Side-chain replacements in an antibody Fv against a DUF2158 protein

The site on this target, a DUF2158 domain-containing protein from Gammaproteobacteria, poses a mixed chemical problem. Its strands display nonpolar side chains close to glutamates, lysines and an arginine. A binder has to cover the greasy surface while leaving the charged groups either in water or beside a suitable partner.

Target sequence: MSQSFAAGDIVQLKSGGEPMTVEEINGNEVTCVWSESKKLQRQVFVAATLKPYQRPAMGVRVTRA

Starting antibody Fv: VH: QVQLVQSGAEVKKPGSSVKVSCKASGGSISLGAVSWVRQAPGQGLEWMGWIFSLIDLTNYAQKFQGRVIITADESSNTAYMELNSLKSEDTAVYYCAKELVRGRGSSEPSLPYVLAIWGQGTMVTVSS VL: DIVLTQTPLSLPVSLGDQASISCRSSQSYVDSNGNIYLHWYLQKPGQSPKLLIYKVSNRASGVPDRFSGSGSGTDFTLKISRVEAEDLGVYFCSQGIQNPIYTFGAGTKLELK

A model of the two together, with the target as the first chain:
Amino acid sequence: MSQSFAAGDIVQLKSGGEPMTVEEINGNEVTCVWSESKKLQRQVFVAATLKPYQRPAMGVRVTRA
Amino acid sequence: QVQLVQSGAEVKKPGSSVKVSCKASGGSISLGAVSWVRQAPGQGLEWMGWIFSLIDLTNYAQKFQGRVIITADESSNTAYMELNSLKSEDTAVYYCAKELVRGRGSSEPSLPYVLAIWGQGTMVTVSS
Amino acid sequence: DIVLTQTPLSLPVSLGDQASISCRSSQSYVDSNGNIYLHWYLQKPGQSPKLLIYKVSNRASGVPDRFSGSGSGTDFTLKISRVEAEDLGVYFCSQGIQNPIYTFGAGTKLELK
Repeated sequence: MSQSFAAGDIVQLKSGGEPMTVEEINGNEVTCVWSESKKLQRQVFVAATLKPYQRPAMGVRVTRA
Repeated sequence: QVQLVQSGAEVKKPGSSVKVSCKASGGSISLGAVSWVRQAPGQGLEWMGWIFSLIDLTNYAQKFQGRVIITADESSNTAYMELNSLKSEDTAVYYCAKELVRGRGSSEPSLPYVLAIWGQGTMVTVSS
Repeated sequence: DIVLTQTPLSLPVSLGDQASISCRSSQSYVDSNGNIYLHWYLQKPGQSPKLLIYKVSNRASGVPDRFSGSGSGTDFTLKISRVEAEDLGVYFCSQGIQNPIYTFGAGTKLELK
């Protein structure tokens, strides 16, 4: 099953990590970009290693129920 | 195909500012970085700075740091270069140029770190 | 900072000549994937620069095969096997870097004798 990413999507590694922006998709290769200390970072990842970025929930946190 | 069309020539006095526009068509201004490069009469090419608007990142050549502001407006698909405190030495043709990033499924390679597409240039003359 | 040194600065030719232009970089840069972002642009009289060769040896779309690029390390060469009138103009080498600084050589003017 192919992962359906598009340019502008915010993604992260399935293993965890910082959010990255999708620049380009070429087959199963996804080029991601991000900034580190105002420097451009650009790397190609295999699509299967990525998932949509999931921000912490803005609602109620269930930590002291 | 992506094209870049720049605003028209300007005549400015020393001490003033200029803002040159660069409108993209056939592709998004946010796909690939946009650079500004100038050429004084009879001289070579001088890179001024870069905007990568997909992640809102800018970088300026040290020579222009503090005088140049490069921005992009995604809604109008246009990049801008503003140069402040103009001097006669700033008389030049100003070019926008951008990387080529192909969409999903394209057989043509993307060209990062390559100024693949150039605008027609904008002459800025600074004279008293 | 990378400095690109082009030689010669002026190259007078007759049509049909072979031409060779050198670009020397002050330092070598190869990214983690083995890419060398050394490019060649042609600026014909009265026109914007146009991409001719990218990443050392790859011709841009529409560029005739009489143009070839080569080189490694710090030494790069653009060759034209048989100069035509449409090839006249100024050739610039350029190097792009990941944190995105571009630099240009001073240019080589290819002109008729």

All structures and binding effects described here are computed predictions, which only experiments could confirm. Residues are numbered sequentially along each chain, without an antibody numbering scheme. Each round modifies the template, meaning the best design so far, and is judged against it. The template changes only where stated.

1. Heavy-chain F52W replaces a phenylalanine in CDR-H2 that rests against target Glu23, Val33 and Leu40. The replacement is computed to be strongly unfavorable. No reliable binding pose emerges, so there are no new contacts to interpret. The larger indole ring may simply not fit.

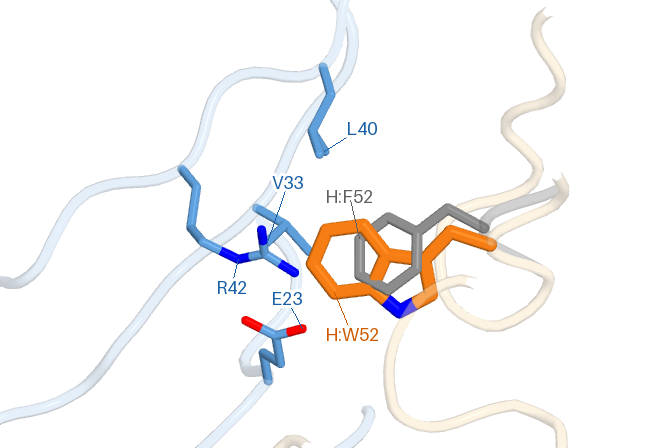
Heavy-chain F52W is overlaid on the earlier design's pose, with the old side chain in gray, the new one in orange, and target Glu23, Val33, Leu40 and Arg42 in blue. Dashes in these pictures mark polar contacts in a single prediction; the text follows the consensus of the predictions, so the two can differ.

2. Heavy-chain A33L enlarges a CDR-H1 alanine that has no consistent contact with the target. This is computed to be favorable, and the variant becomes the template. Leu33 reaches target Leu40, probably covering nonpolar surface that a methyl group leaves exposed.

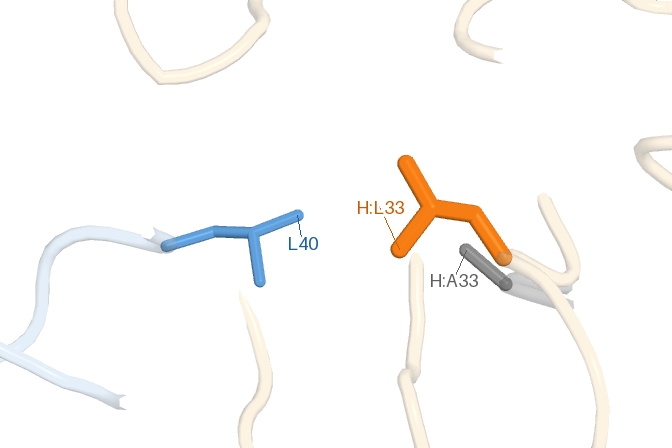
Heavy-chain A33L is shown with target Leu40.

3. Heavy-chain F52L exchanges the ring lying against target Glu23, Val33 and Leu40 for a smaller aliphatic group. The change is computed to be favorable and joins A33L in the template. Leu52 keeps Val33 and Leu40 but leaves Glu23, while heavy-chain Leu31 and Ile55 gain contacts with target Ala7 and Val33, respectively. Together with round 1, this suggests that less bulk here lets the neighboring residues settle closer.

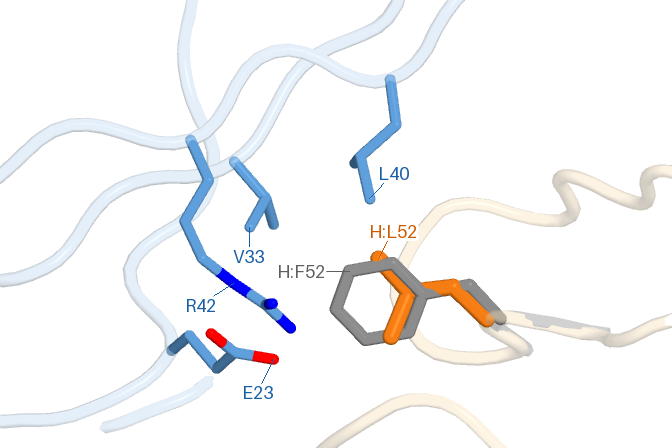
Heavy-chain F52L is shown with target Glu23, Val33, Leu40 and Arg42.

4. Heavy-chain L33I and I55V come together. In the current template, Leu33 only grazes target Leu40 and Arg42, while Ile55 in CDR-H2 lies against target Thr21, Val33 and Trp34. The pair is computed to be unfavorable. Ile33 makes the same faint contacts, but Val55 retains only Val33. Lost packing at position 55 is the likelier cause, although the replacements are not tested separately.

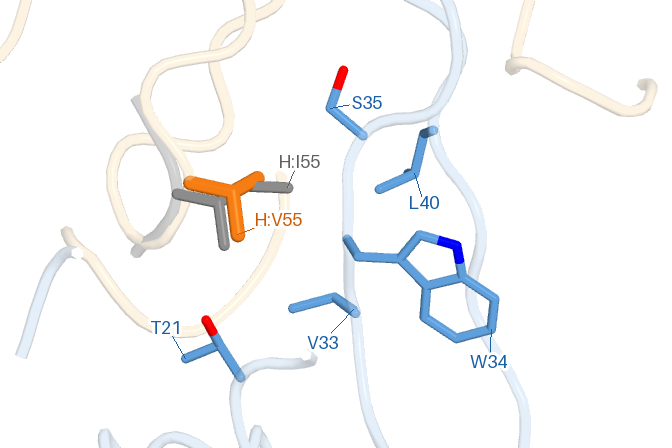
Heavy-chain I55V is shown with target Thr21, Val33, Trp34, Ser35 and Leu40.

5. Heavy-chain Y113Q replaces a CDR-H3 tyrosine that leans on target Arg42. The computed effect is about neutral. Gln113 scarcely reaches Arg42, and heavy-chain Arg102 gains contact with target Asn26. Either the ring contributes little or the new contact offsets its loss.

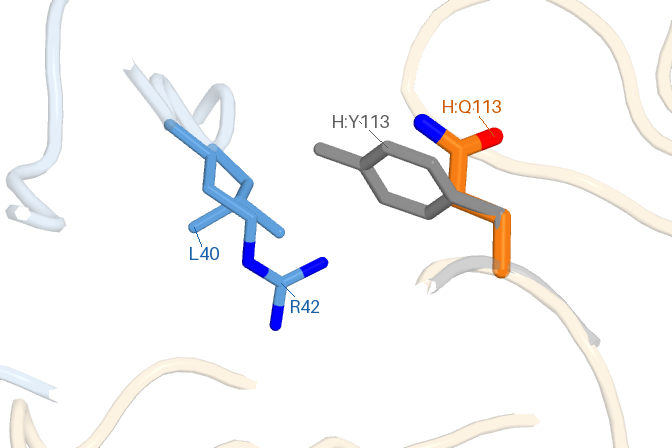
Heavy-chain Y113Q is shown with target Leu40 and Arg42.

6. Heavy-chain I55R puts a long, charged side chain where isoleucine meets target Thr21, Val33 and Trp34. It is computed to be strongly unfavorable, and the complex cannot be modelled with confidence. This largely nonpolar patch probably offers arginine neither room nor compensation for shedding its water.

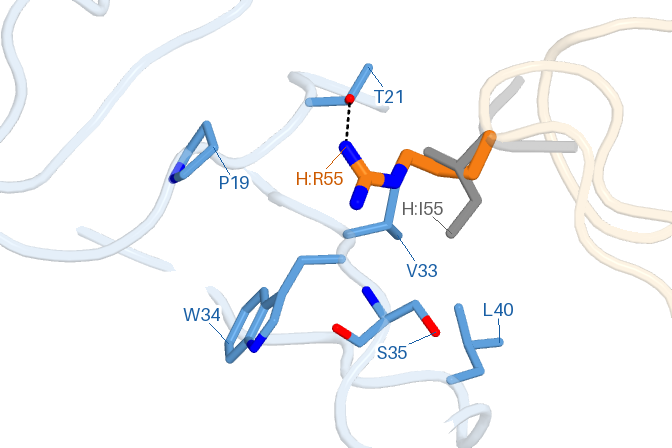
Heavy-chain I55R is shown with target Pro19, Thr21, Val33, Trp34, Ser35 and Leu40.

7. Heavy-chain I55L swaps the same isoleucine, on target Thr21, Val33 and Trp34, for its isomer. The swap is computed to be strongly unfavorable. Leu55 holds Val33 and Trp34 but loses Thr21, and heavy-chain Arg102 picks up target Asn26. Size and hydrophobicity hardly change, so the position of the branch appears to matter, though the contacts alone do not explain so large a penalty.

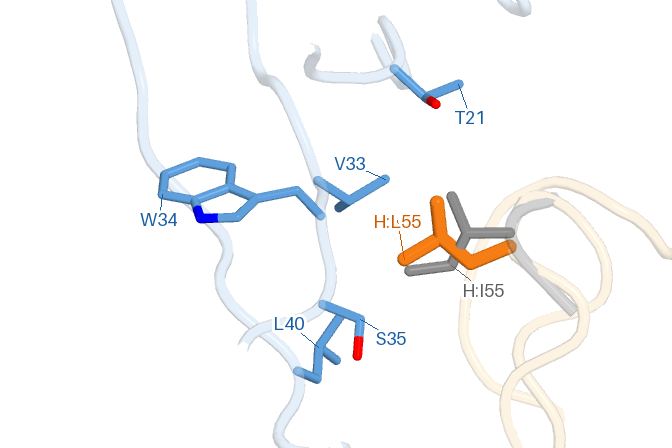
Heavy-chain I55L is shown with target Thr21, Val33, Trp34, Ser35 and Leu40.

8. Heavy-chain V101A and P112G trim CDR-H3 residues that touch target Glu23 and Arg42, respectively. Together they are computed to be roughly neutral. Ala101 only brushes Glu23 and Glu24, Gly112 has no lasting contact, and heavy-chain Ser110 loses its hydrogen bond to target Glu24. However, the backbone of heavy-chain Arg102 now bonds to Glu24, and heavy-chain Leu111 meets Arg42. The loop seems to compensate by rearranging.

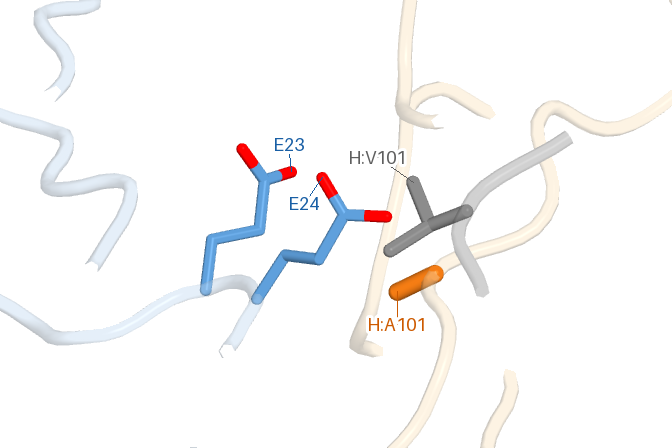
Heavy-chain V101A is shown with target Glu23 and Glu24.

9. Heavy-chain G32Q adds a side chain to a CDR-H1 glycine whose backbone hydrogen-bonds to target Glu23. The addition is computed to be strongly unfavorable. Gln32 lies against Glu23, but the hydrogen bond is gone. Glycine probably allows a close approach or a backbone shape that glutamine cannot match.

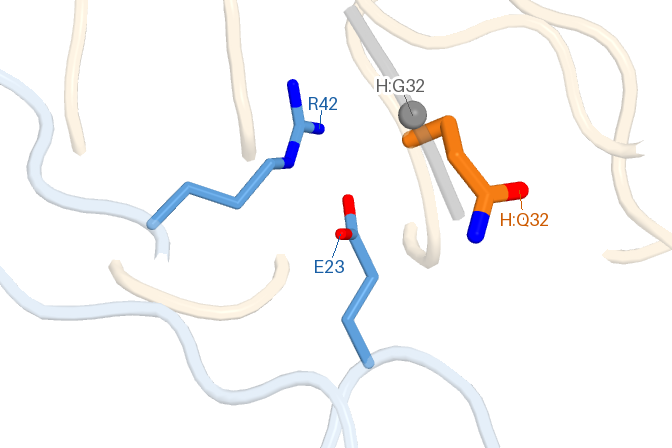
Heavy-chain G32Q is shown with target Glu23 and Arg42.

10. Heavy-chain L31N introduces an amide where a CDR-H1 leucine touches target Ala7. The result is computed to be unfavorable. Asn31 makes no stable contact, and hydrogen bonds disappear between heavy-chain Gly32 and target Glu23 and between light-chain Asn99 and the backbone of target Leu40. The leucine may therefore help to seat the Fv beyond its immediate surroundings.

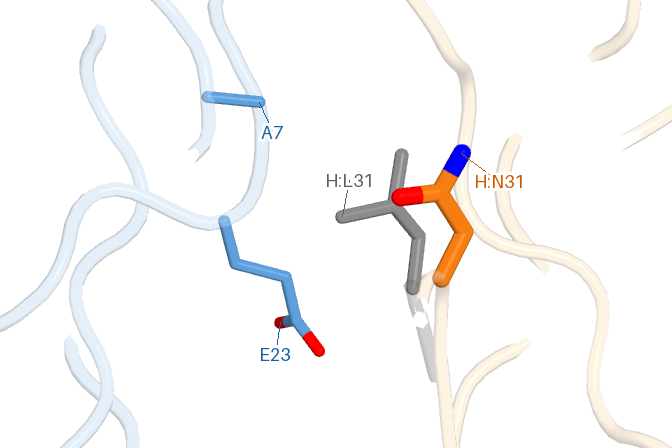
Heavy-chain L31N is shown with target Ala7 and Glu23.

11. Heavy-chain I55T and S110D alter the isoleucine on target Thr21, Val33 and Trp34 and the CDR-H3 serine that hydrogen-bonds to target Glu24. The combination is computed to be strongly unfavorable, with no dependable pose. Threonine brings a hydroxyl to a greasy patch, and aspartate brings negative charge toward a glutamate. Either or both could be responsible.

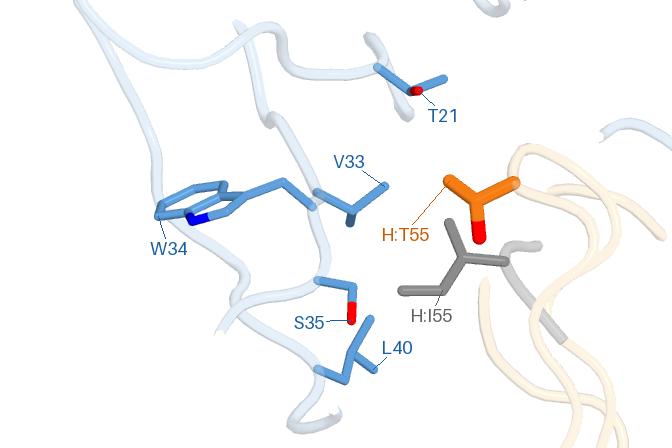
Heavy-chain I55T is shown with target Thr21, Val33, Trp34, Ser35 and Leu40.

12. Light-chain Q98L changes a CDR-L3 glutamine that makes no persistent target contact. Predicted binding is essentially unchanged. Leu98 also stays clear of the target, and heavy-chain Arg102 stops resting on target Glu24 at no evident cost. Added hydrophobicity presumably achieves little when there is nothing to cover.

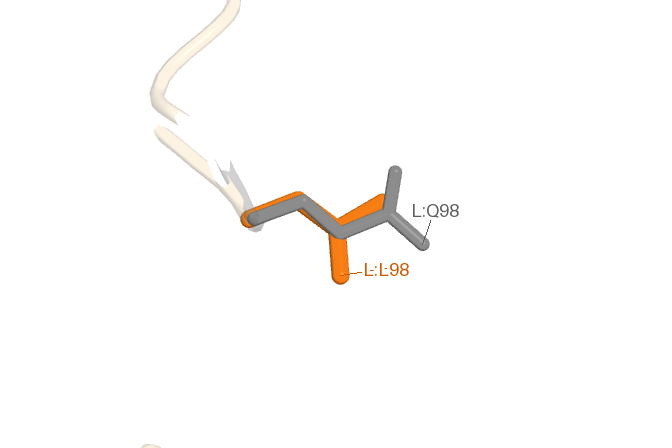
Light-chain Q98L is shown with no target residue near enough to draw.

13. Heavy-chain L100R and P112Y both lie in CDR-H3, where Leu100 has no regular target contact and Pro112 touches target Arg42. This pair is computed to be favorable, and both replacements enter the template. Tyr112 hydrogen-bonds to target Glu24 and lies against Thr31 and Arg42, whereas Arg100 finds no steady partner. The contacts point to tyrosine, whose ring and hydroxyl suit this mixed surface, but arginine could contribute through loop shape or longer-range attraction to the glutamates.

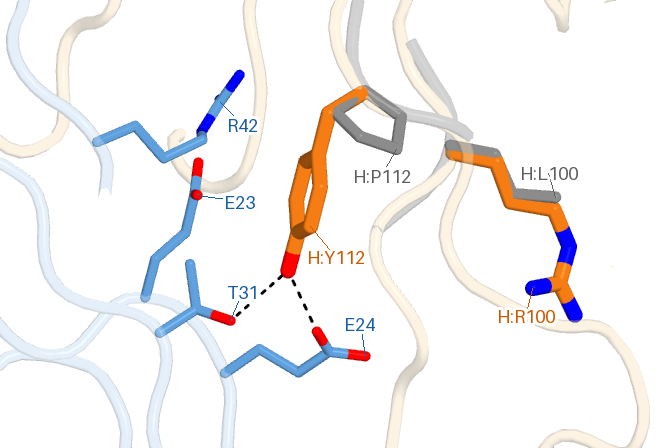
Heavy-chain P112Y and L100R are shown with target Glu23, Glu24, Thr31 and Arg42.

14. Heavy-chain L57R replaces a CDR-H2 leucine that contacts target Ser35, Lys38 and Leu40. It is computed to be unfavorable. Arg57 still touches Ser35 and Lys38 and adds hydrogen bonds to the serine and to the lysine's backbone. Yet it leaves Leu40, and heavy-chain Ile55 loses target Val33. The new bonds, which compete with water, apparently do not repay the lost nonpolar packing.

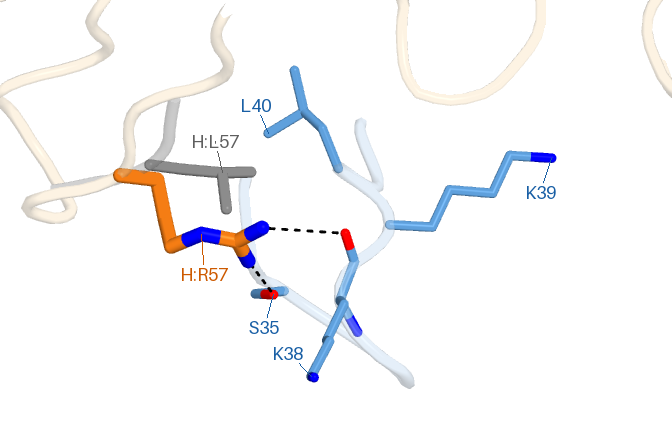
Heavy-chain L57R is shown with target Ser35, Lys38, Lys39 and Leu40.

15. Heavy-chain V101Y and Y113N change residues that now sit against target Glu24 and Arg42, respectively. The outcome is computed to be unfavorable. Tyr101 still meets Glu24, while Asn113 only skims Arg42. Since a similar loss at position 113 is tolerated in round 5, bulk at 101 is a suspect, but the template and the amide both differ here, leaving the cause unresolved.

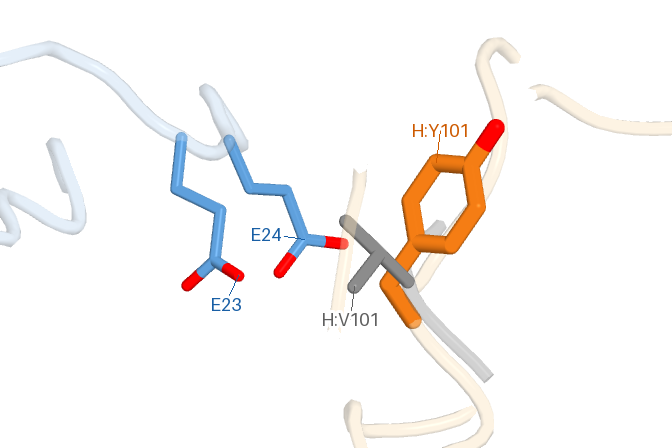
Heavy-chain V101Y is shown with target Glu23 and Glu24.

16. Heavy-chain L54F places a ring where a CDR-H2 leucine touches target Thr21 and Glu23. This replacement is computed to be strongly unfavorable. Phe54 keeps Thr21 but trades Glu23 for target Ala7 and Gly8. The ring probably cannot occupy the leucine's niche and is displaced toward a less suitable surface.

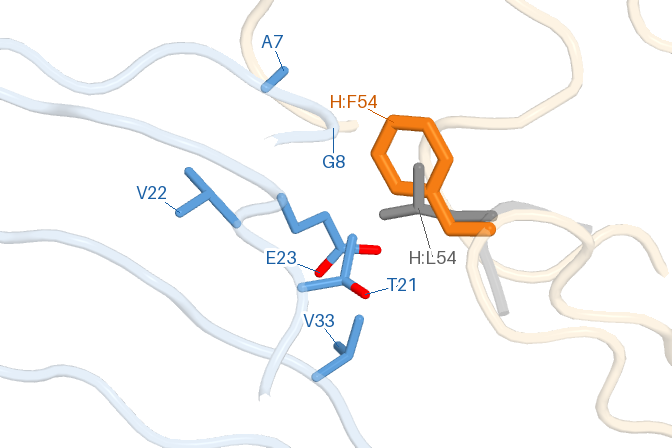
Heavy-chain L54F is shown with target Ala7, Gly8, Thr21, Val22, Glu23 and Val33.

17. Heavy-chain Y112K replaces the tyrosine that bonds to target Glu24 and contacts Thr31 and Arg42. The exchange is computed to be about neutral, so tyrosine stays. Lys112 forms salt bridges with target Glu23 and Glu24, but loses Thr31 and lies against the like-charged Arg42. These gains and costs plausibly cancel.

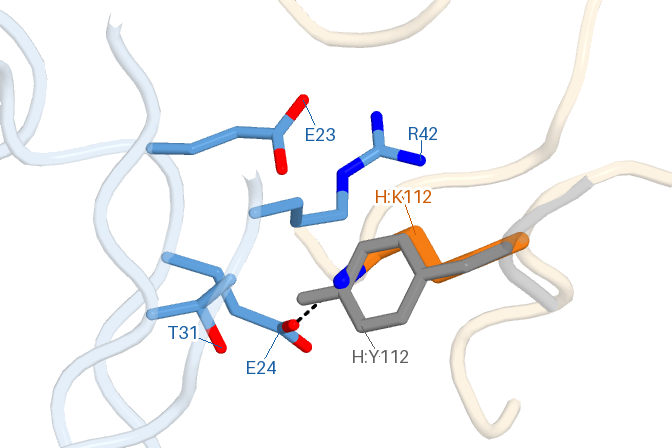
Heavy-chain Y112K is shown with target Glu23, Glu24, Thr31 and Arg42.

The best design is the template from round 13, carrying heavy-chain A33L, F52L, L100R and P112Y. It is computed to be far more favorable than the starting Fv, and its interface is modelled with confidence.

Final sequence: VH: QVQLVQSGAEVKKPGSSVKVSCKASGGSISLGLVSWVRQAPGQGLEWMGWILSLIDLTNYAQKFQGRVIITADESSNTAYMELNSLKSEDTAVYYCAKERVRGRGSSEPSLYYVLAIWGQGTMVTVSS VL: DIVLTQTPLSLPVSLGDQASISCRSSQSYVDSNGNIYLHWYLQKPGQSPKLLIYKVSNRASGVPDRFSGSGSGTDFTLKISRVEAEDLGVYFCSQGIQNPIYTFGAGTKLELK

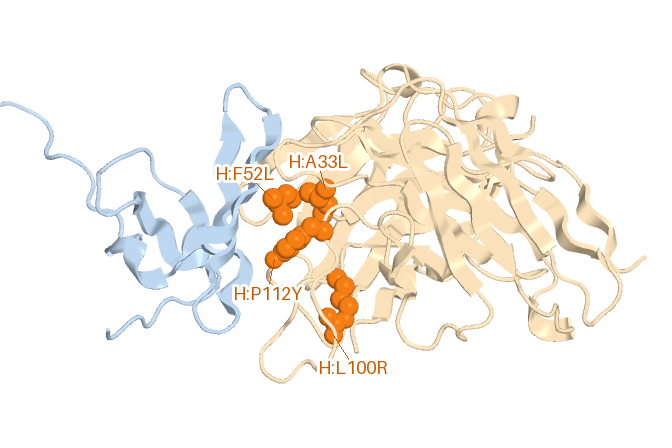
The whole final complex is shown with the target in pale blue, the binder in pale orange, and the side chains that differ from the start as orange spheres.

Against this target, the predictions favor closely fitted nonpolar side chains over Thr21, Val33, Trp34 and Leu40. The heavy chain supplies them through leucines at 33, 52, 54 and 57, isoleucine at 55, and Trp50, which is never varied. Every variant that replaces Ile55 is computed to be unfavorable. Nearby, the predictions favor heavy-chain Leu31 against target Ala7 and heavy-chain Gly32 with its backbone bonded to target Glu23. Light-chain Asn99 adds a modelled hydrogen bond to the backbone of target Leu40.

The target's charged region around Glu23, Glu24 and Arg42 appears more forgiving. There, heavy-chain Glu99 pairs with Arg42, while heavy-chain Arg102 and Ser110 hydrogen-bond to Glu24. With heavy-chain Arg100 present, position 112 does about equally well with tyrosine or lysine, both of which reach Glu24 and Arg42. The predictions argue against aromatic bulk at heavy-chain 52 or 54, arginine at 55 or 57, and amide side chains at 31 or 32.